# Design review: a minibinder against a DUF971 domain-containing protein

The target was a DUF971 domain-containing protein from Planctomycetia.

Target sequence: MNEDVYPVGLERVDETTVRVQWSDGEEQTLTGEALRNHCPCATCREKRSAPPPDPLELPIVGDSPAVSARAIVSMRPVGNYAYQVTFGDGHDTGIFTFELLRSLKQP

Starting binder sequence: SMDPAFRANMKLLKDVEKVVADVPEAKEAVKKVQKNLEKNPHLAKQPLFDPEALVGAHLNHLEAKTGKPILTKEQKAKVDELFAKFRNS

Backbone model:
Amino acid sequence: MNEDVYPVGLERVDETTVRVQWSDGEEQTLTGEALRNHCPCATCREKRSAPPPDPLELPIVGDSPAVSARAIVSMRPVGNYAYQVTFGDGHDTGIFTFELLRSLKQP
Amino acid sequence: SMDPAFRANMKLLKDVEKVVADVPEAKEAVKKVQKNLEKNPHLAKQPLFDPEALVGAHLNHLEAKTGKPILTKEQKAKVDELFAKFRNS
Repeated sequence: MNEDVYPVGLERVDETTVRVQWSDGEEQTLTGEALRNHCPCATCREKRSAPPPDPLELPIVGDSPAVSARAIVSMRPVGNYAYQVTFGDGHDTGIFTFELLRSLKQP
Repeated sequence: SMDPAFRANMKLLKDVEKVVADVPEAKEAVKKVQKNLEKNPHLAKQPLFDPEALVGAHLNHLEAKTGKPILTKEQKAKVDELFAKFRNS
């Protein structure tokens, strides 16, 4: 509401997982999968808005991306109140506001 | 903590806090990073832990929100000097 919440710490748990300590005392665990599934870039938004595949089409084998593709390679502060995340498959166009990050895991 | 990285980060944050002590929002931002590091001293060795980025990002946000500088020119220059010395140490 009237006080912004911002990160006061950031640590890597493993190759696909980071932990954020927030200014209100909350600690949040974030995974590359959750970040990628909610990536706000234009390409990812378009994929989420696409019609579901025709149920008569055969799915391509390789249901889930490899763990390495969902790795969190880096998180870099950008602009005001956001991180840019680089994923293991090279995707780096997602700018995650602190508000978006907090929305991914409820307290 | 006796760890050299912890001591270096704590000294930096205390020095920055002194520079901004009369600016409540800036002091609070620095103190919250300090308190979190005290609770989690292992963060001082984490490559993702970057006190300049953590403090600076919030100060930049406050200035963007109000449309006014939060620190005087002298305070900003001293804070920048402290962060630069830390990066180069």

Every structure and binding outcome here came from prediction, and nothing was measured.

## 1. Glu28Met + Leu48Phe

With the starting binder as the template, Glu28Met + Leu48Phe lowered predicted affinity. In the binder's loop, Phe48 kept leucine's packing against target Leu10 and Arg12 and also reached Val18, Ile72, Val73 and Ser74. However, binder Phe49 left target Gly9, and binder His58 lost its hydrogen bond to target Tyr81. Binder position 28 went from grazing target Tyr6 to making no consistent contact.

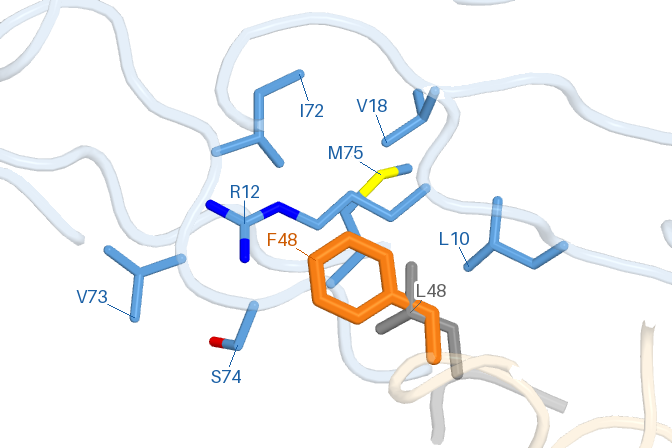
Leu48Phe beside target Leu10, Arg12, Val18 and Ile72, with the old side chain gray, the new one orange and target residues blue. Here and below, any dashes link polar atoms that lie close in one sampled model; the text follows the consensus of the predictions, so the two can differ.

## 2. Leu48Ile + Ala57Val

Leu48Ile + Ala57Val made predicted affinity fall. The β-branched Ile48 held target Leu10 but exchanged Arg12 for Glu11. On binder helix 4, Val57 reached target Pro77, Asn80 and Phe98, where alanine had only brushed Tyr81. Binder His58 and His61 both lost contact with target Tyr81, which may have outweighed the added packing.

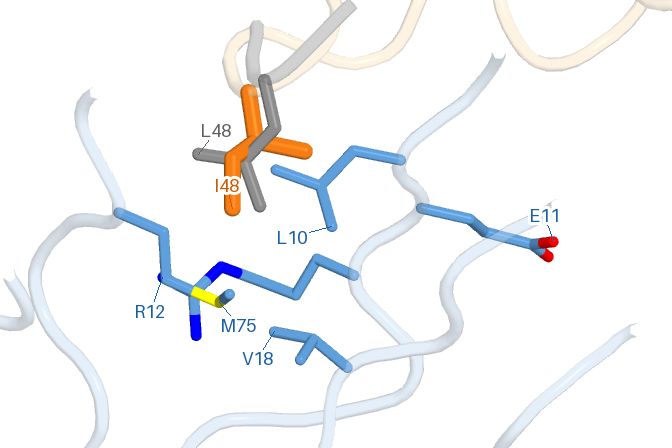
Leu48Ile with target Leu10, Glu11 and Arg12.

## 3. Leu43Met + Lys65Arg

With Leu43Met + Lys65Arg, predicted affinity fell sharply. In the template, Leu43 on helix 3 lay against target Glu11, and Lys65 on helix 4 formed a salt bridge with target Asp4. Although both mutations were conservative, the mutant could not be placed reliably on the target, so contacts could not explain the loss.

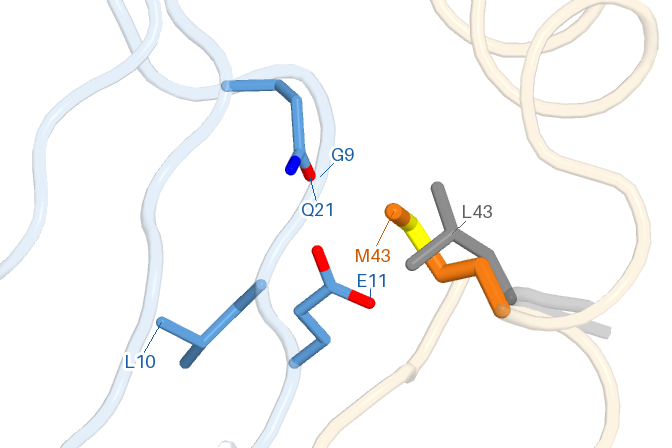
Leu43Met near target Glu11 and Gln21.

## 4. Leu48Phe + Arg87Lys

Predicted affinity for Leu48Phe + Arg87Lys fell below the template's. Binder position 87, on helix 5, had no persistent target contact with either side chain. Phe48 again spread over more of the target, now including Met75, and again binder Phe49 and His58 lost their links to target Gly9 and Tyr81. The repetition suggested that the bulky ring gained its contacts at the expense of the fit elsewhere.

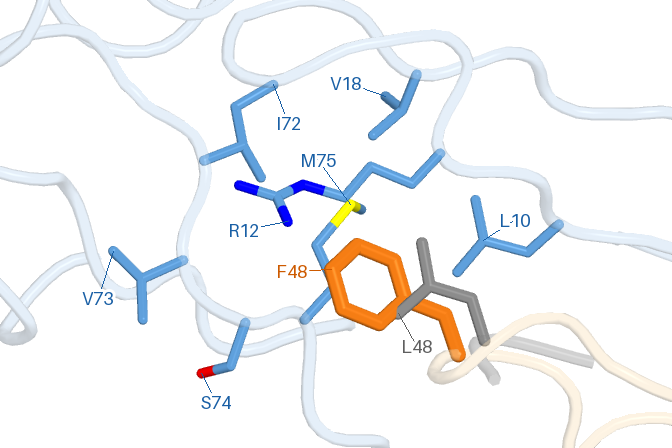
Leu48Phe among target Leu10, Arg12, Val18 and Ile72 through Met75.

## 5. Leu48Lys + His58Leu

Leu48Lys + His58Leu brought a large fall in predicted affinity, and no dependable binding arrangement emerged. Lys48 put a charge where leucine had touched target Leu10 and the positively charged Arg12. Leu58 could not reproduce histidine's hydrogen bond to target Tyr81. Either change could have been responsible.

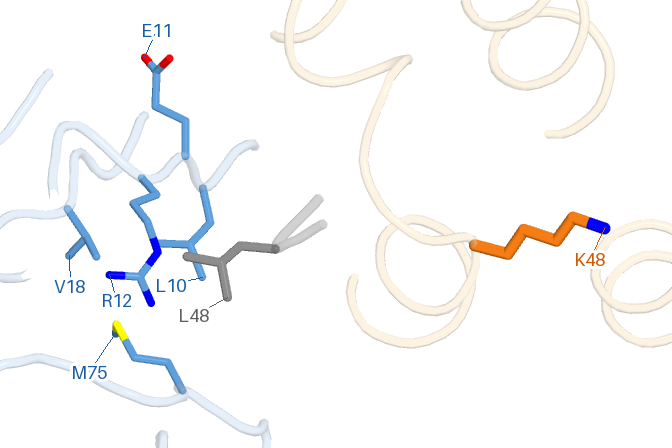
Leu48Lys, overlaid on the template's pose, near target Leu10, Arg12 and Val18.

## 6. Ala53Ser + His58Met

For Ala53Ser + His58Met, predicted affinity fell. On binder helix 4, Ser53 still met target Pro77 and Met58 still met target Tyr6, but the hydrogen bond to target Tyr81 disappeared. Binder His61 also lost its hydrogen bond to target Asp4 and its packing with Tyr81. Methionine apparently replaced histidine's bulk but not its polar role.

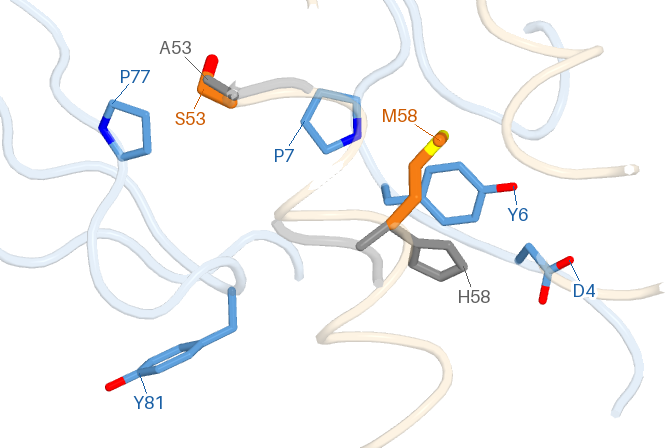
Ala53Ser + His58Met with target Tyr6, Pro77 and Tyr81.

## 7. Ala29Val + Ala53Asp

Ala29Val + Ala53Asp raised predicted affinity, and this mutant became the template. On binder helix 2, Val29 packed against target Tyr6, which alanine had scarcely reached. Asp53 retained the contact with target Pro77, and binder Leu48 added one with target Glu11. Better nonpolar coverage of the tyrosine ring was a plausible cause, but neither mutation was tested alone.

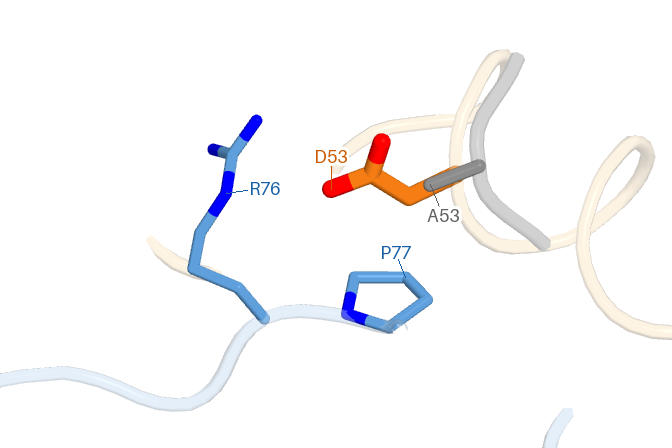
Ala53Asp beside target Arg76 and Pro77.

## 8. Leu43Thr + Asn60Trp

Leu43Thr + Asn60Trp sent predicted affinity far below that of the new template. Thr43 stayed against target Glu11, while Trp60 on helix 4 turned a marginal contact with target Asn80 into packing and a backbone hydrogen bond. Yet binder Leu48, Phe49 and His61 came away from target Glu11, Gly9 and Tyr81, respectively. The local gain seemed unable to offset these scattered losses.

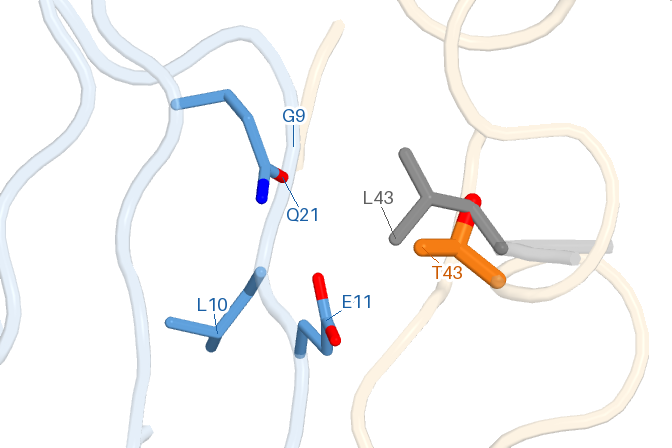
Leu43Thr near target Gly9, Glu11 and Gln21.

## 9. Asn36Met + His58Val

After Asn36Met + His58Val, predicted affinity fell steeply. Met36 on binder helix 2 preserved packing with target Val8 and Gln21, but lacked the amide that had hydrogen-bonded to the Val8 backbone. Val58 still touched target Tyr6, while binder His42 and Leu48 stopped packing against target Glu11. Covering a backbone polar group without supplying a partner may have been costly.

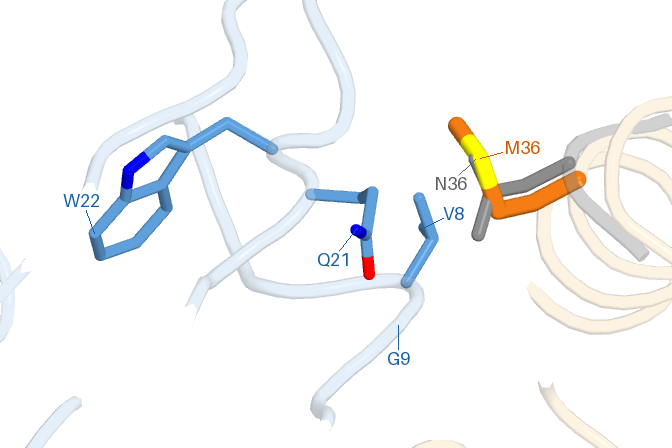
Asn36Met with target Val8, Gly9 and Gln21.

## 10. Gln46Asn + Ala57Met

With Gln46Asn + Ala57Met, predicted affinity rose, and both mutations joined the template. The shorter Asn46 in the binder loop kept the contact with target Glu11 and the hydrogen bond to the Arg12 backbone. It now also packed against target Arg12, as did binder Pro47, although binder Phe49 left target Gly9.

Met57 extended across target Pro77, Tyr83 and Phe98, where alanine had merely grazed Pro77. A flexible nonpolar chain plausibly suited this patch of rings, but the loop change may have contributed as well.

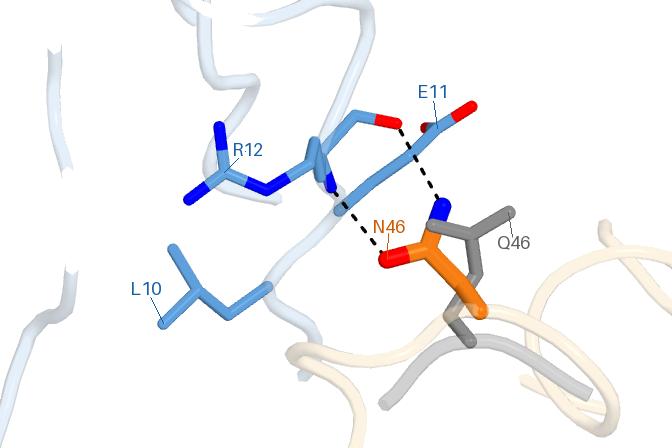
Gln46Asn beside target Leu10, Glu11 and Arg12.

## 11. Met57Leu + Lys65Phe

Met57Leu + Lys65Phe caused predicted affinity to fall sharply. Leu57 kept methionine's partners and added target Pro7. Phe65 gave up the salt bridge to target Asp4 and only brushed Met1. Binder Val29 also left target Tyr6, and binder His58 and His61 lost target Tyr81. The missing charge pair was a likely contributor, though branching at position 57 could also have mattered.

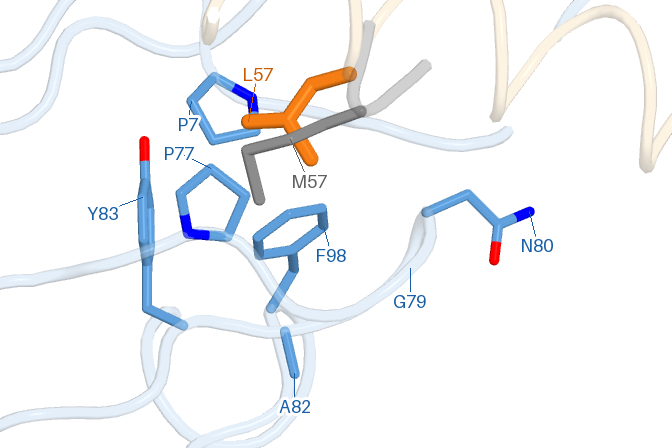
Met57Leu among target Pro7, Pro77, Tyr83 and Phe98.

## 12. Leu43Phe + His61Tyr

The predicted affinity of Leu43Phe + His61Tyr fell a long way. Phe43 touched target Gln21 as well as Glu11. Tyr61 stayed against target Tyr81 but hydrogen-bonded to Asp4, whereas the template's histidine had bonded to Asn80. Binder His42 lost its hydrogen bond to target Glu11, binder Leu48 its packing there, and binder Phe49 its backbone pairing with target Leu10. The larger ring at position 43 may have displaced this stretch of the binder.

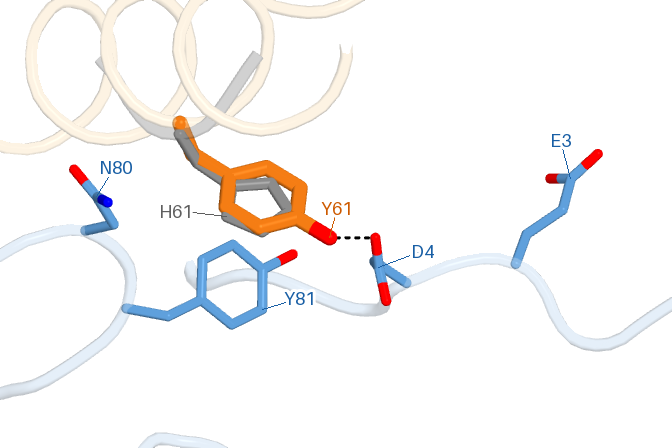
His61Tyr with target Asp4, Asn80 and Tyr81.

## 13. Lys32Ile + His61Ile

Lys32Ile + His61Ile greatly lowered predicted affinity. On binder helix 2, Ile32 rested on target Val8 in place of lysine's packing and backbone hydrogen bond at Ser23. Ile61 touched target Tyr6 and Asn80, without histidine's bond to Asn80 or packing against Tyr81. Binder Val29, Val33 and His58 also lost target Tyr6, Val8 and Tyr81, respectively. The polar side chains may have helped position both helices.

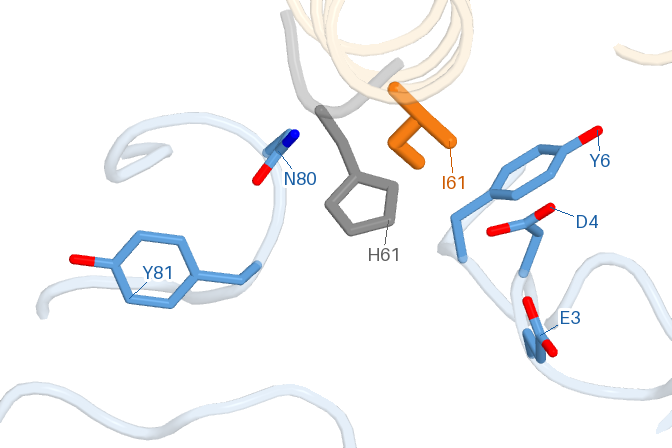
His61Ile near target Tyr6, Asn80 and Tyr81.

## 14. Leu54Met + Met57Tyr

For Leu54Met + Met57Tyr, the fall in predicted affinity was large. Met54 on helix 4 covered target Pro7, Val8 and Gly9, as leucine had. Tyr57 kept target Pro77 but traded Tyr83 and Phe98 for Gly79 and Asn80, suggesting that its rigid ring fitted methionine's site poorly. Binder Phe49 and His58 gained target Gly9 and Phe98, respectively, but binder His58 and His61 both lost target Tyr81.

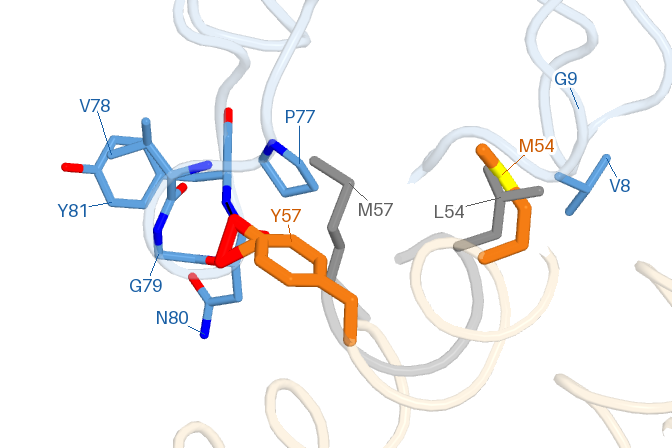
Leu54Met + Met57Tyr with target Val8, Gly9, Pro77, Gly79 and Asn80.

## 15. Asn36Leu + Leu54Phe

With Asn36Leu + Leu54Phe, predicted affinity fell heavily, and the modelled complex was too uncertain to interpret. Leu36 could not make asparagine's hydrogen bonds to target Gln21 and the Val8 backbone. Phe54 added bulk where leucine had lain against target Pro7, Val8 and Gly9. Together with mutant 9, this hinted that the amide at binder position 36 mattered.

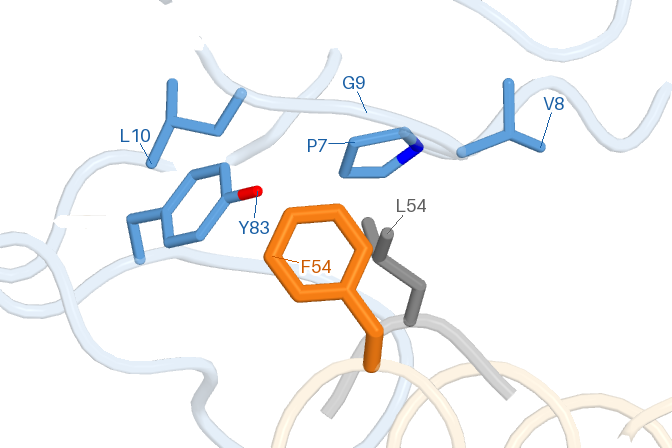
Leu54Phe near target Pro7, Val8 and Gly9.

## 16. Leu54Phe + His61Tyr

Leu54Phe + His61Tyr left predicted affinity about level, and the template was retained. Phe54 kept leucine's contacts and added target Leu10. Tyr61 hydrogen-bonded to target Asp4 instead of Asn80 and packed against both. Binder Phe49 regained target Gly9, while binder Lys32 and His58 lost their hydrogen bonds to target Ser23 and Tyr81. Tolerance of this pair pointed toward Leu43Phe and Asn36Leu as the likelier liabilities in mutants 12 and 15.

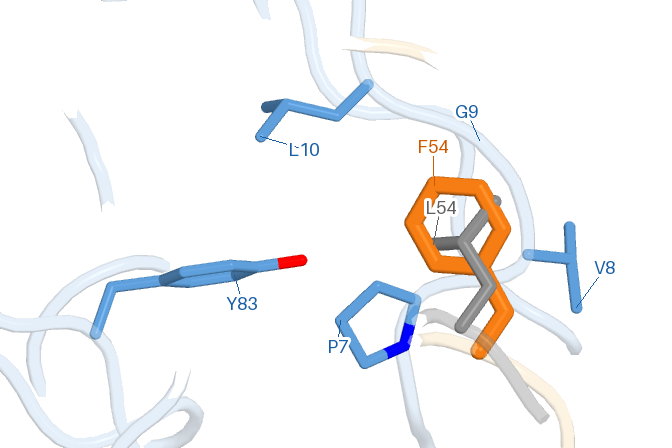
Leu54Phe with target Pro7 through Leu10 and Tyr83.

## The final design

Mutant 10 was the best design overall. It carried Ala29Val + Gln46Asn + Ala53Asp + Ala57Met, and its predicted affinity stood far above the starting binder's, with a confidently modelled interface.

Final binder sequence: SMDPAFRANMKLLKDVEKVVADVPEAKEVVKKVQKNLEKNPHLAKNPLFDPEDLVGMHLNHLEAKTGKPILTKEQKAKVDELFAKFRNS

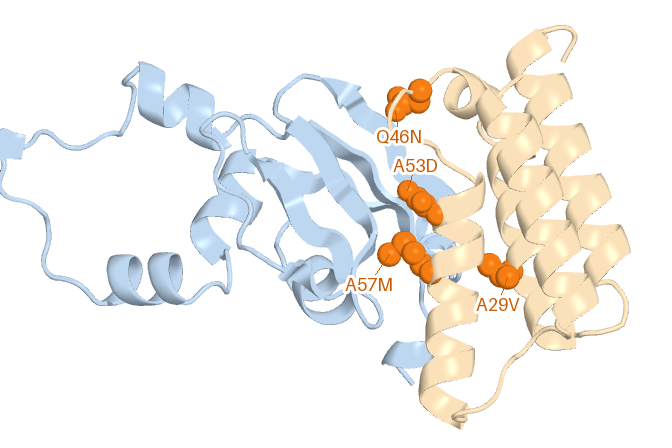
The final complex, with the target pale blue, the binder pale orange and side chains that differ from the start as orange spheres.

## What the predictions favored

The predictions favored moderately sized nonpolar side chains on the binder: Val29 against target Tyr6, Val33 against Val8, Leu43 against Glu11, Leu48 against Leu10 through Arg12 and Val18, Leu54 over Pro7 through Gly9, and Met57 across Pro77, Tyr83 and Phe98. Binder Asp53 was accommodated beside target Pro77. The retained mutations arrived in pairs, so their individual contributions remained unresolved.

Around this packing, the predictions favored polar partners for the target's backbone: binder Lys32 for Ser23, the amides of Asn36 and Asn46 for Val8 and Arg12, and the Phe49 backbone for Leu10. Binder His42, His58 and His61 hydrogen-bonded to target Glu11, Tyr81 and Asn80, respectively, and binder Lys65 supplied a positive charge for target Asp4.

The changes to avoid, each judged only in double mutants, were nonpolar replacements at binder positions 32, 36, 58 and 65, the tested departures from leucine at 43 and 48, leucine or tyrosine in place of Met57, and tryptophan at 60. Phe54 and Tyr61 were tolerated together. Overall, the predictions favored enlarging small side chains that fell short of the target while keeping the surrounding hydrogen bonds and salt bridge intact.